Substitutions in a minibinder against RutC family protein UK114

A phenylalanine on a helix of the target, RutC family protein UK114, lay in the middle of the site, with a tyrosine toward one end and a polar, charged loop at the other. The binder was a 67-residue miniprotein that faced this surface with two helices. Every structure and every effect on binding described here was computed, and none was measured.

Target sequence: MAQLERKIIETSKNTPPPPFLSQAVSFNNMLFLSGSLGISKDTNKLVEGGAASEATQAIENIKNILEAGNSNLSQVLKTTIYLKDIKDYTAVNEVYFKYFNKDPPARTAFQVAVLPMNASVEIEVIAAVGNVVTSHAKL

Starting binder: QSEAEKSLDYYEERFEERKEANVQFYMNALGLSEEEARKPMAKLVAIHSESMKAKREEIRKKEEEAQ

Structure prediction before any mutation:
């Protein structure tokens, strides 16, 4: 049986991860990203402007990690959105829809008690690696 | 019409069919009135329109470059 590869993915386009997690791990043509906050590489702080601004930066951070993992936004399979306040749902949705619009991934979104850095949003992604064709299932 | 254009036409048709369902979702899941739900829905419609325009222009450019 051929040896399978568990690959640690990292990009310097984002802030470095803490020592207890990787930015992403790939296995079996699947890519699993750590949750992303709206942290600016330039300042190492959450971007100002609230949930929508944080969501934009978080998705840009996710794009960098996807690229490093031989993936992209069109190959995302699942997103999970953690909100500090459910009232931000529609504003975050507007940002999200700019990035995930045609053939969007499966999605979960909900309010949590507290996010790291007292963030307004965190986004977690699972994606496919490599050359992927999207099709519509017919039942 | 190319396969890329057919795919976009199908996507646009589905978006149009689902607009009212999303208004209902905003009302039911988020507790918004109809007036409150239609404002963010209108923003999604605007984003959709801009995205579709950009995607169709990209297709036209690629088809011109292939000529």

In the starting model, binder residues Phe15, Leu44, Ile47 and His48 surrounded that phenylalanine, target Phe97. The binder's Phe25, Tyr26 and Leu30 covered target Tyr89, while its Ser7, Leu8, Tyr11 and Lys55 met the target loop at Asn101 and Lys102. All substitutions were in the binder, and each variant was compared with its parent, the best design up to that point.

1. Lys43Arg/Leu44Glu sharply reduced predicted binding. In the parent, both positions had rested against target Glu94, and Leu44 also against Phe97, but the variant could not be placed reliably. A carboxylate between an acidic side chain and an aromatic ring was a plausible cause, although the substitutions were not tested apart.

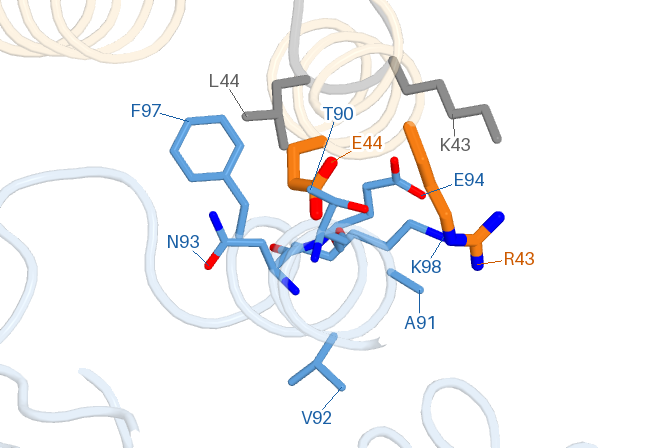
Leu44Glu and Lys43Arg laid onto the parent's pose near target Asn93, Glu94 and Phe97, with old side chains in gray, new ones in orange and target residues in blue. These views use one predicted model apiece and draw its polar contacts as dashes; the discussion ignores those that don't recur across predictions.

2. Ser7Ala/Tyr11Ile/His48Phe/Arg60Lys underperformed in silico. Ala7 lost the serine's hydrogen bond to target Lys102. Ile11 still touched Lys102 but gave up the tyrosine's packing and backbone hydrogen bond with Asn101. Phe48 met target Phe97 as the histidine had, and position 60 stayed out of the interface, so a looser hold on the loop seemed the likeliest explanation.

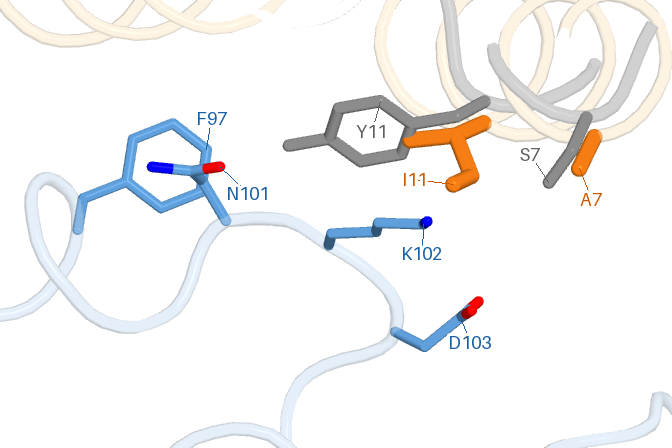
Tyr11Ile and Ser7Ala beside target Asn101, Lys102 and Asp103.

3. With Phe15Met/Leu44Tyr, computed binding went down steeply. Both original side chains had lain against target Phe97, and no dependable model of the new complex emerged. Removing a ring from one position while adding a bulky phenol at the other may have spoiled the fit around Phe97.

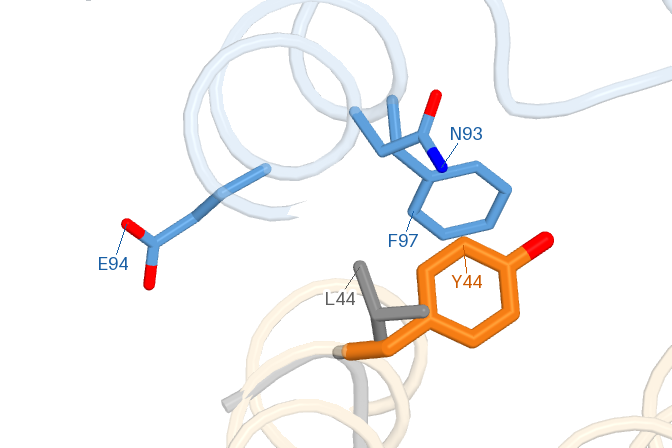
Leu44Tyr with target Asn93, Glu94 and Phe97.

4. Leu8Phe/Arg14Lys/Lys43Arg/Leu44Val was predicted to be very harmful. Leu8 had contacted target Lys102, Lys43 and Leu44 had covered Glu94, and Arg14 had no lasting partner. The variant's position on the target was uncertain. Valine, shorter than leucine and less suited to a helix, might have failed to reach target Phe97, but its share of the loss could not be separated.

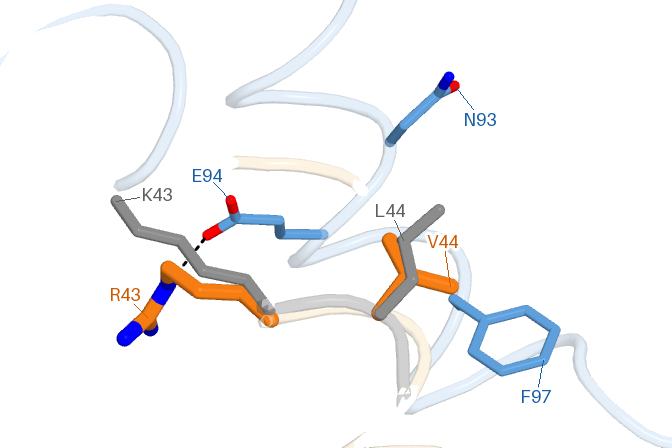
Leu44Val and Lys43Arg facing target Asn93, Glu94 and Phe97.

5. Ser7Asp/Pro40Lys/Lys43Arg/His48Phe improved predicted binding and became the parent. Asp7 replaced a hydrogen bond to target Lys102 with a salt bridge, despite the like charge of Asp103 nearby, and Arg43 added a salt bridge to target Glu94. Lys40 and Phe48 kept the existing contacts with Thr90 and Phe97, respectively, and binder Ser51 settled against Asn101. Charge pairing, a more hydrophobic ring and the removal of a helical proline could each have contributed.

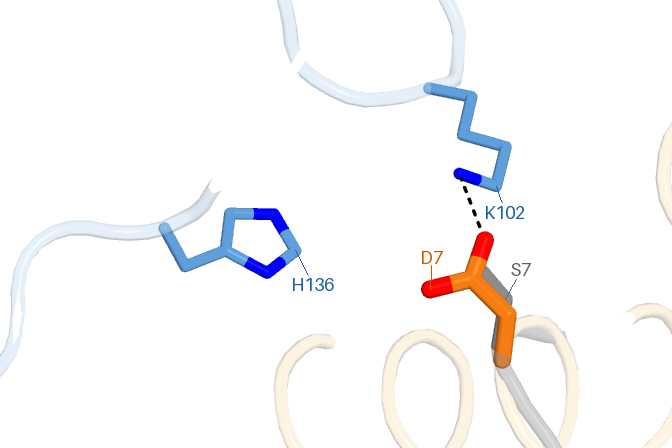
Ser7Asp with target Lys102 and His136.

6. Asp7Gln/Arg43Tyr made the modelled interaction weaker. Gln7 left target Lys102 and only grazed Asp103 and His136, while Tyr43 lay on Glu94 without a charge to pair with it. Binder Leu8 also lost Lys102, and Tyr11 and Ser51 traded packing on Asn101 for other contacts along the target loop. These apparently did not make up for the lost salt bridges and packing.

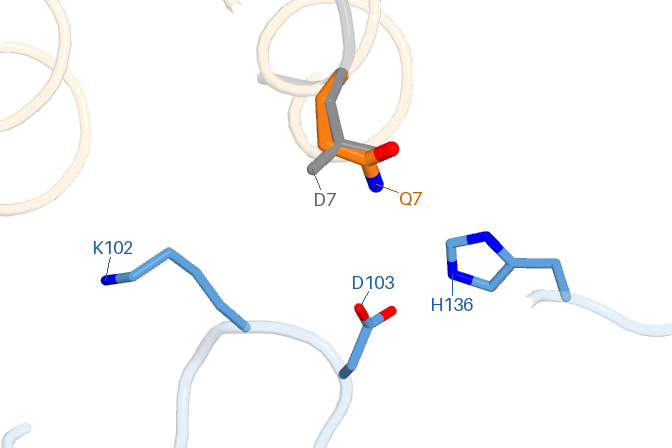
Asp7Gln near target Lys102, Asp103 and His136.

7. Leu8Ile/Tyr26Arg underperformed badly in silico. Tyr26 had spanned target Tyr89 and Thr90 and hydrogen-bonded to Asn93, and Leu8 had leaned on Lys102. The variant gave no trustworthy complex. A flexible, charged arginine was probably a poor replacement for a flat ring, though the branched isoleucine may also have mattered.

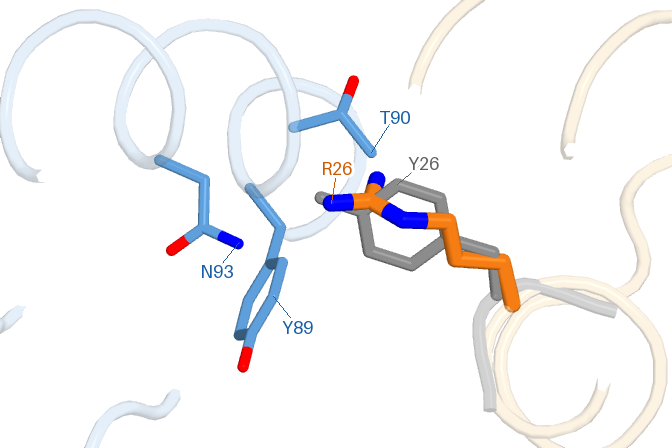
Tyr26Arg overlaid on the parent's pose beside target Tyr89, Thr90 and Asn93.

8. Leu30Phe/Ser51Asn left predicted binding essentially unchanged, and the parent was kept. Phe30 extended the leucine's contact with target Tyr89 to Ile86 and Thr90. Asn51 hydrogen-bonded to the backbone of target Phe97 in place of the serine's bond to Asn101, and binder Lys40 gained a hydrogen bond to Thr90. However, binder Leu44 came off Phe97, which may have offset the gains.

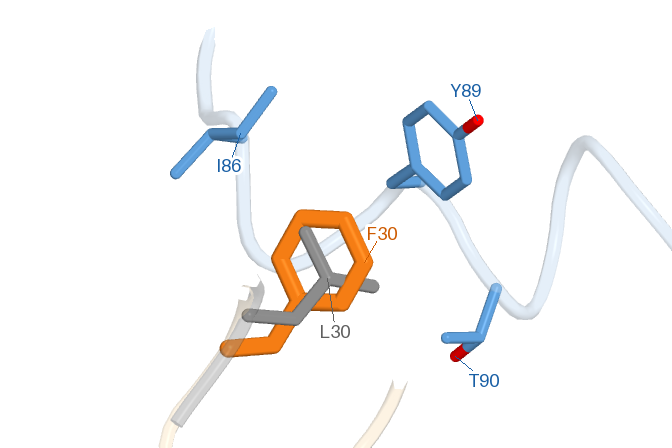
Leu30Phe with target Ile86, Tyr89 and Thr90.

9. Arg43Asn/Phe48Met was predicted to be harmless but brought no advantage and was not carried forward. Asn43 exchanged the salt bridge with target Glu94 for a hydrogen bond, and Met48 took over the contact with Phe97. Target Asn101 lost its packing with binder Ser51 and its hydrogen bond from Lys55. In this combination, neither the charge at 43 nor the ring at 48 appeared essential.

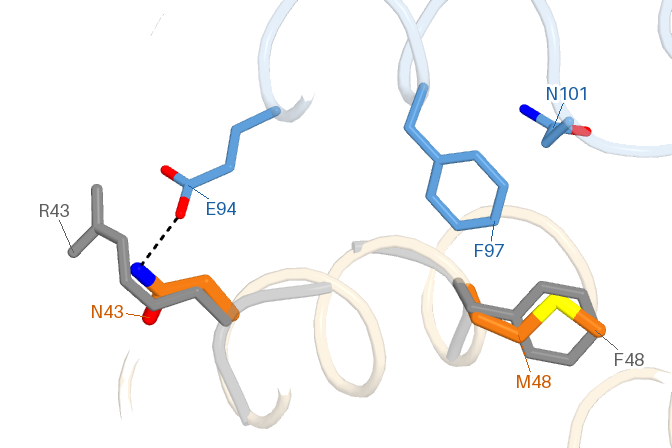
Arg43Asn and Phe48Met alongside target Glu94, Phe97 and Asn101.

10. After Tyr10Ala/Tyr26Phe/Lys40Tyr/Ile47Gln, computed binding went far down. No reliable placement remained, leaving only the old contacts as clues. Ile47 had nestled among target Glu94, Phe97 and Lys98, where a polar glutamine might fit poorly, and Phe26 lacked the hydroxyl for bonding to Asn93. Effects from Lys40, which had lain on target Thr90, or Tyr10, which had only brushed His136, could not be excluded.

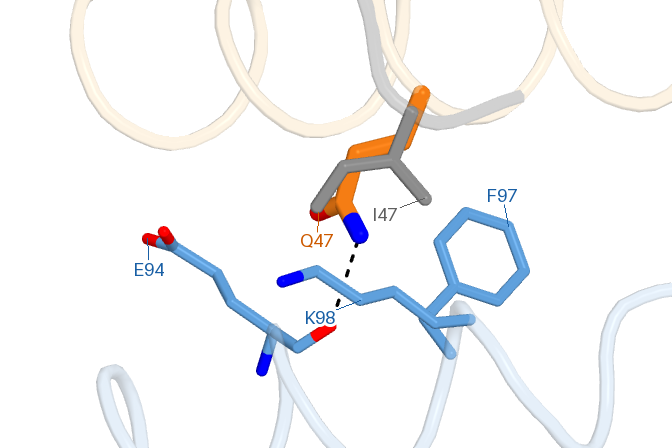
Ile47Gln among target Glu94, Phe97 and Lys98.

11. Glu3Pro/Tyr11Ser outperformed the parent in silico and replaced it. Position 3 made no persistent contact before or after. Tyr11 had hydrogen-bonded to the target loop's backbone and covered Asn101, Lys102 and Pro104, whereas Ser11 scarcely reached Lys102 and Asp103. Binder Phe48 now met Asn101 and Met52 met Lys102, while Asn101 lost the Ser51 packing and Lys55 hydrogen bond. A smaller residue may have let the loop sit differently, but the contacts did not clearly explain the gain.

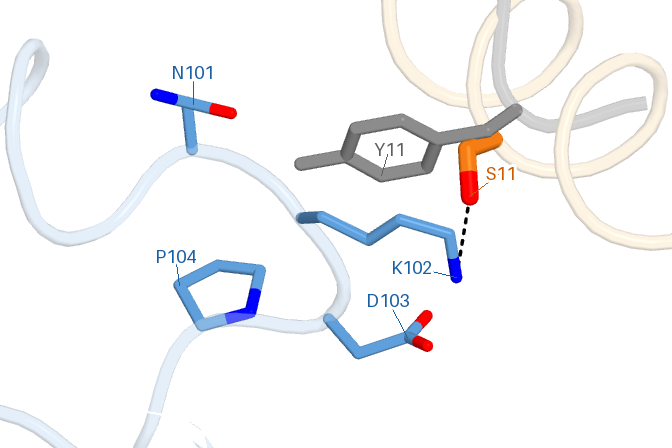
Tyr11Ser beside the target loop from Asn101 to Pro104.

12. Leu44Trp/Phe48Asn greatly weakened the modelled interaction. Both parent residues had pressed on target Phe97, with Leu44 also on Glu94 and Phe48 on Asn101. The variant had no well-defined binding mode. An oversized indole, a small polar amide or both could have disrupted the hydrophobic cluster.

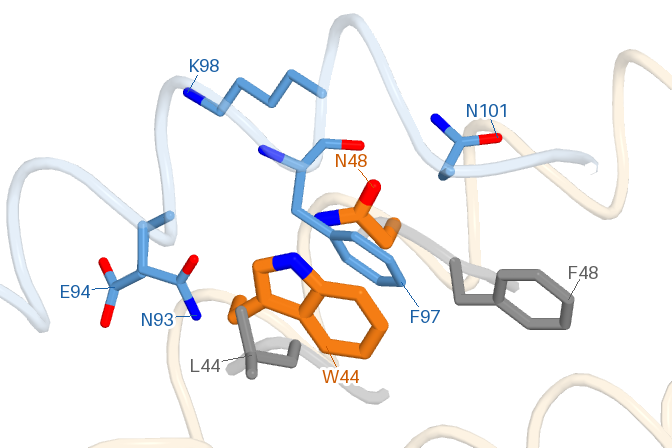
Leu44Trp and Phe48Asn laid onto the parent's pose around target Glu94, Phe97 and Asn101.

13. For Leu30Trp/Lys55Tyr, predicted binding was much reduced. Leu30 had touched target Tyr89 and Lys55 had lain along Lys102, but the new contacts could not be established. Phenylalanine had been tolerated at 30 in variant 8, so tryptophan may have exceeded the available room, or tyrosine may have suited the loop poorly.

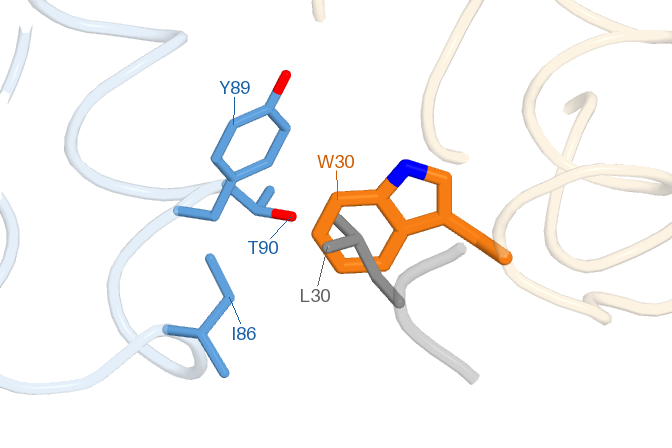
Leu30Trp near target Ile86, Tyr89 and Thr90.

14. Tyr10Leu/Ser51Ala was predicted to be helpful, and both substitutions were kept. Leu10 gave up the tyrosine's contact with target His136, and binder Arg14 took over with packing and a hydrogen bond. Ala51 rested against target Asn101 where the serine had hydrogen-bonded, and binder Met52 drew back from Lys102. The benefit could have come from the new partner for His136, from alanine's compact fit and helix preference, or from both.

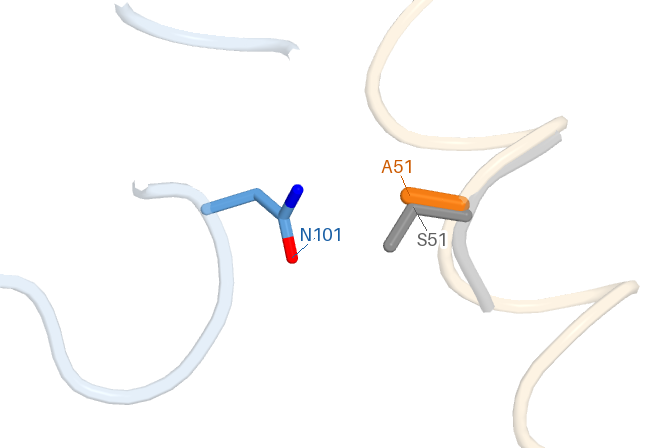
Ser51Ala next to target Asn101.

15. Phe15Tyr/Leu44Lys sent computed binding sharply down. The parent's side chains had both bordered target Phe97, and the variant could not be positioned with confidence. Lysine might in principle have paired with target Glu94, but a charge and a hydroxyl in this nonpolar cluster probably cost more than such pairing could return.

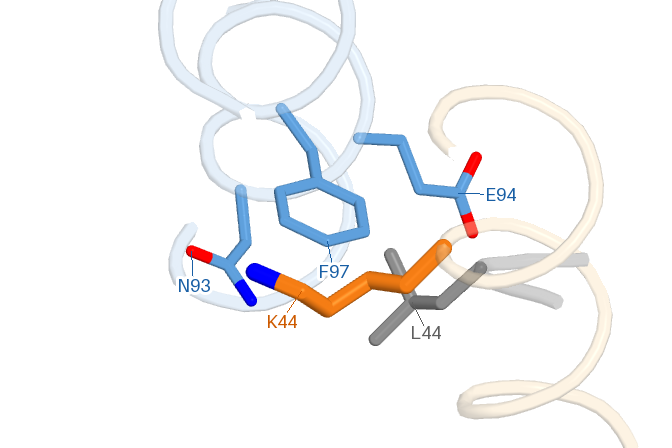
Leu44Lys superimposed on the parent's pose with target Asn93, Glu94 and Phe97.

16. With Arg14Gln/Phe25Tyr/Lys40Thr/Met52Ile, the modelled interaction got much weaker. Gln14 lost the arginine's salt bridge to target Asp103 and its hold on His136. Tyr25 and Thr40 stayed on Tyr89 and Thr90, respectively, while Ile52 lost the methionine's faint contact with the loop. Binder Phe48 and Ala51 also parted from Asn101. The losses pointed to the loop end of the interface, without isolating any one substitution.

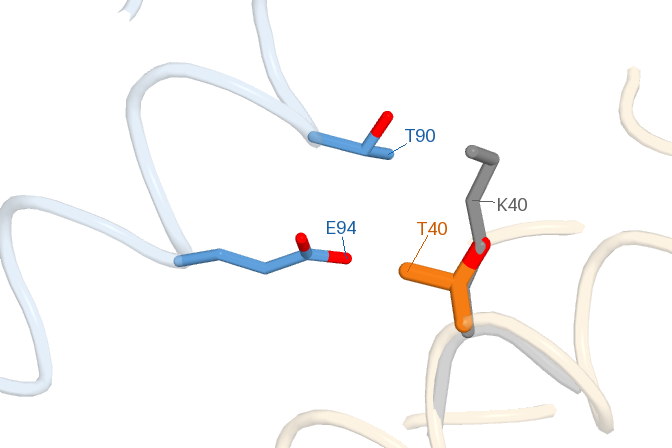
Lys40Thr with target Thr90 and Glu94.

The best design was variant 14, whose predicted binding was far better than that of the starting binder and whose interface was modelled with confidence. It carried Glu3Pro/Ser7Asp/Tyr10Leu/Tyr11Ser/Pro40Lys/Lys43Arg/His48Phe/Ser51Ala.

Final binder: QSPAEKDLDLSEERFEERKEANVQFYMNALGLSEEEARKKMARLVAIFSEAMKAKREEIRKKEEEAQ

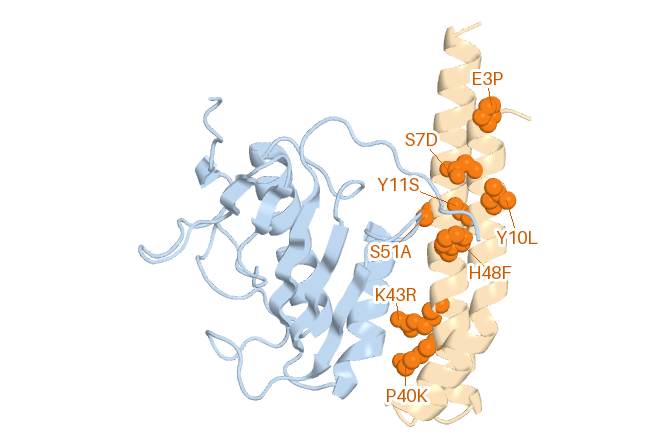
The whole final complex, with the target in pale blue, the binder in pale orange and the side chains that differ from the start as orange spheres.

The predictions favored a hydrophobic cradle for target Phe97, built from binder Phe15, Leu44, Ile47 and Phe48, with methionine tolerated at 48. Every variant that replaced Leu44 with a charged, aromatic or smaller residue fared far worse, although each carried other substitutions. Around target Tyr89, the favored set was binder Phe25, a moderately sized hydrophobic residue at 30, and Tyr26, which also hydrogen-bonded to target Asn93.

At the rim, the predictions favored complementary charges: binder Asp7 for target Lys102, Arg14 for Asp103 (with further contact to His136), and Arg43 for Glu94, where a hydrogen-bonding asparagine also served. Small side chains at binder positions 11 and 51 accompanied gains beside the loop. They argued against putting polar groups or extra bulk in the heart of the Phe97 cradle, replacing Tyr26, or removing the charged partners of the target loop.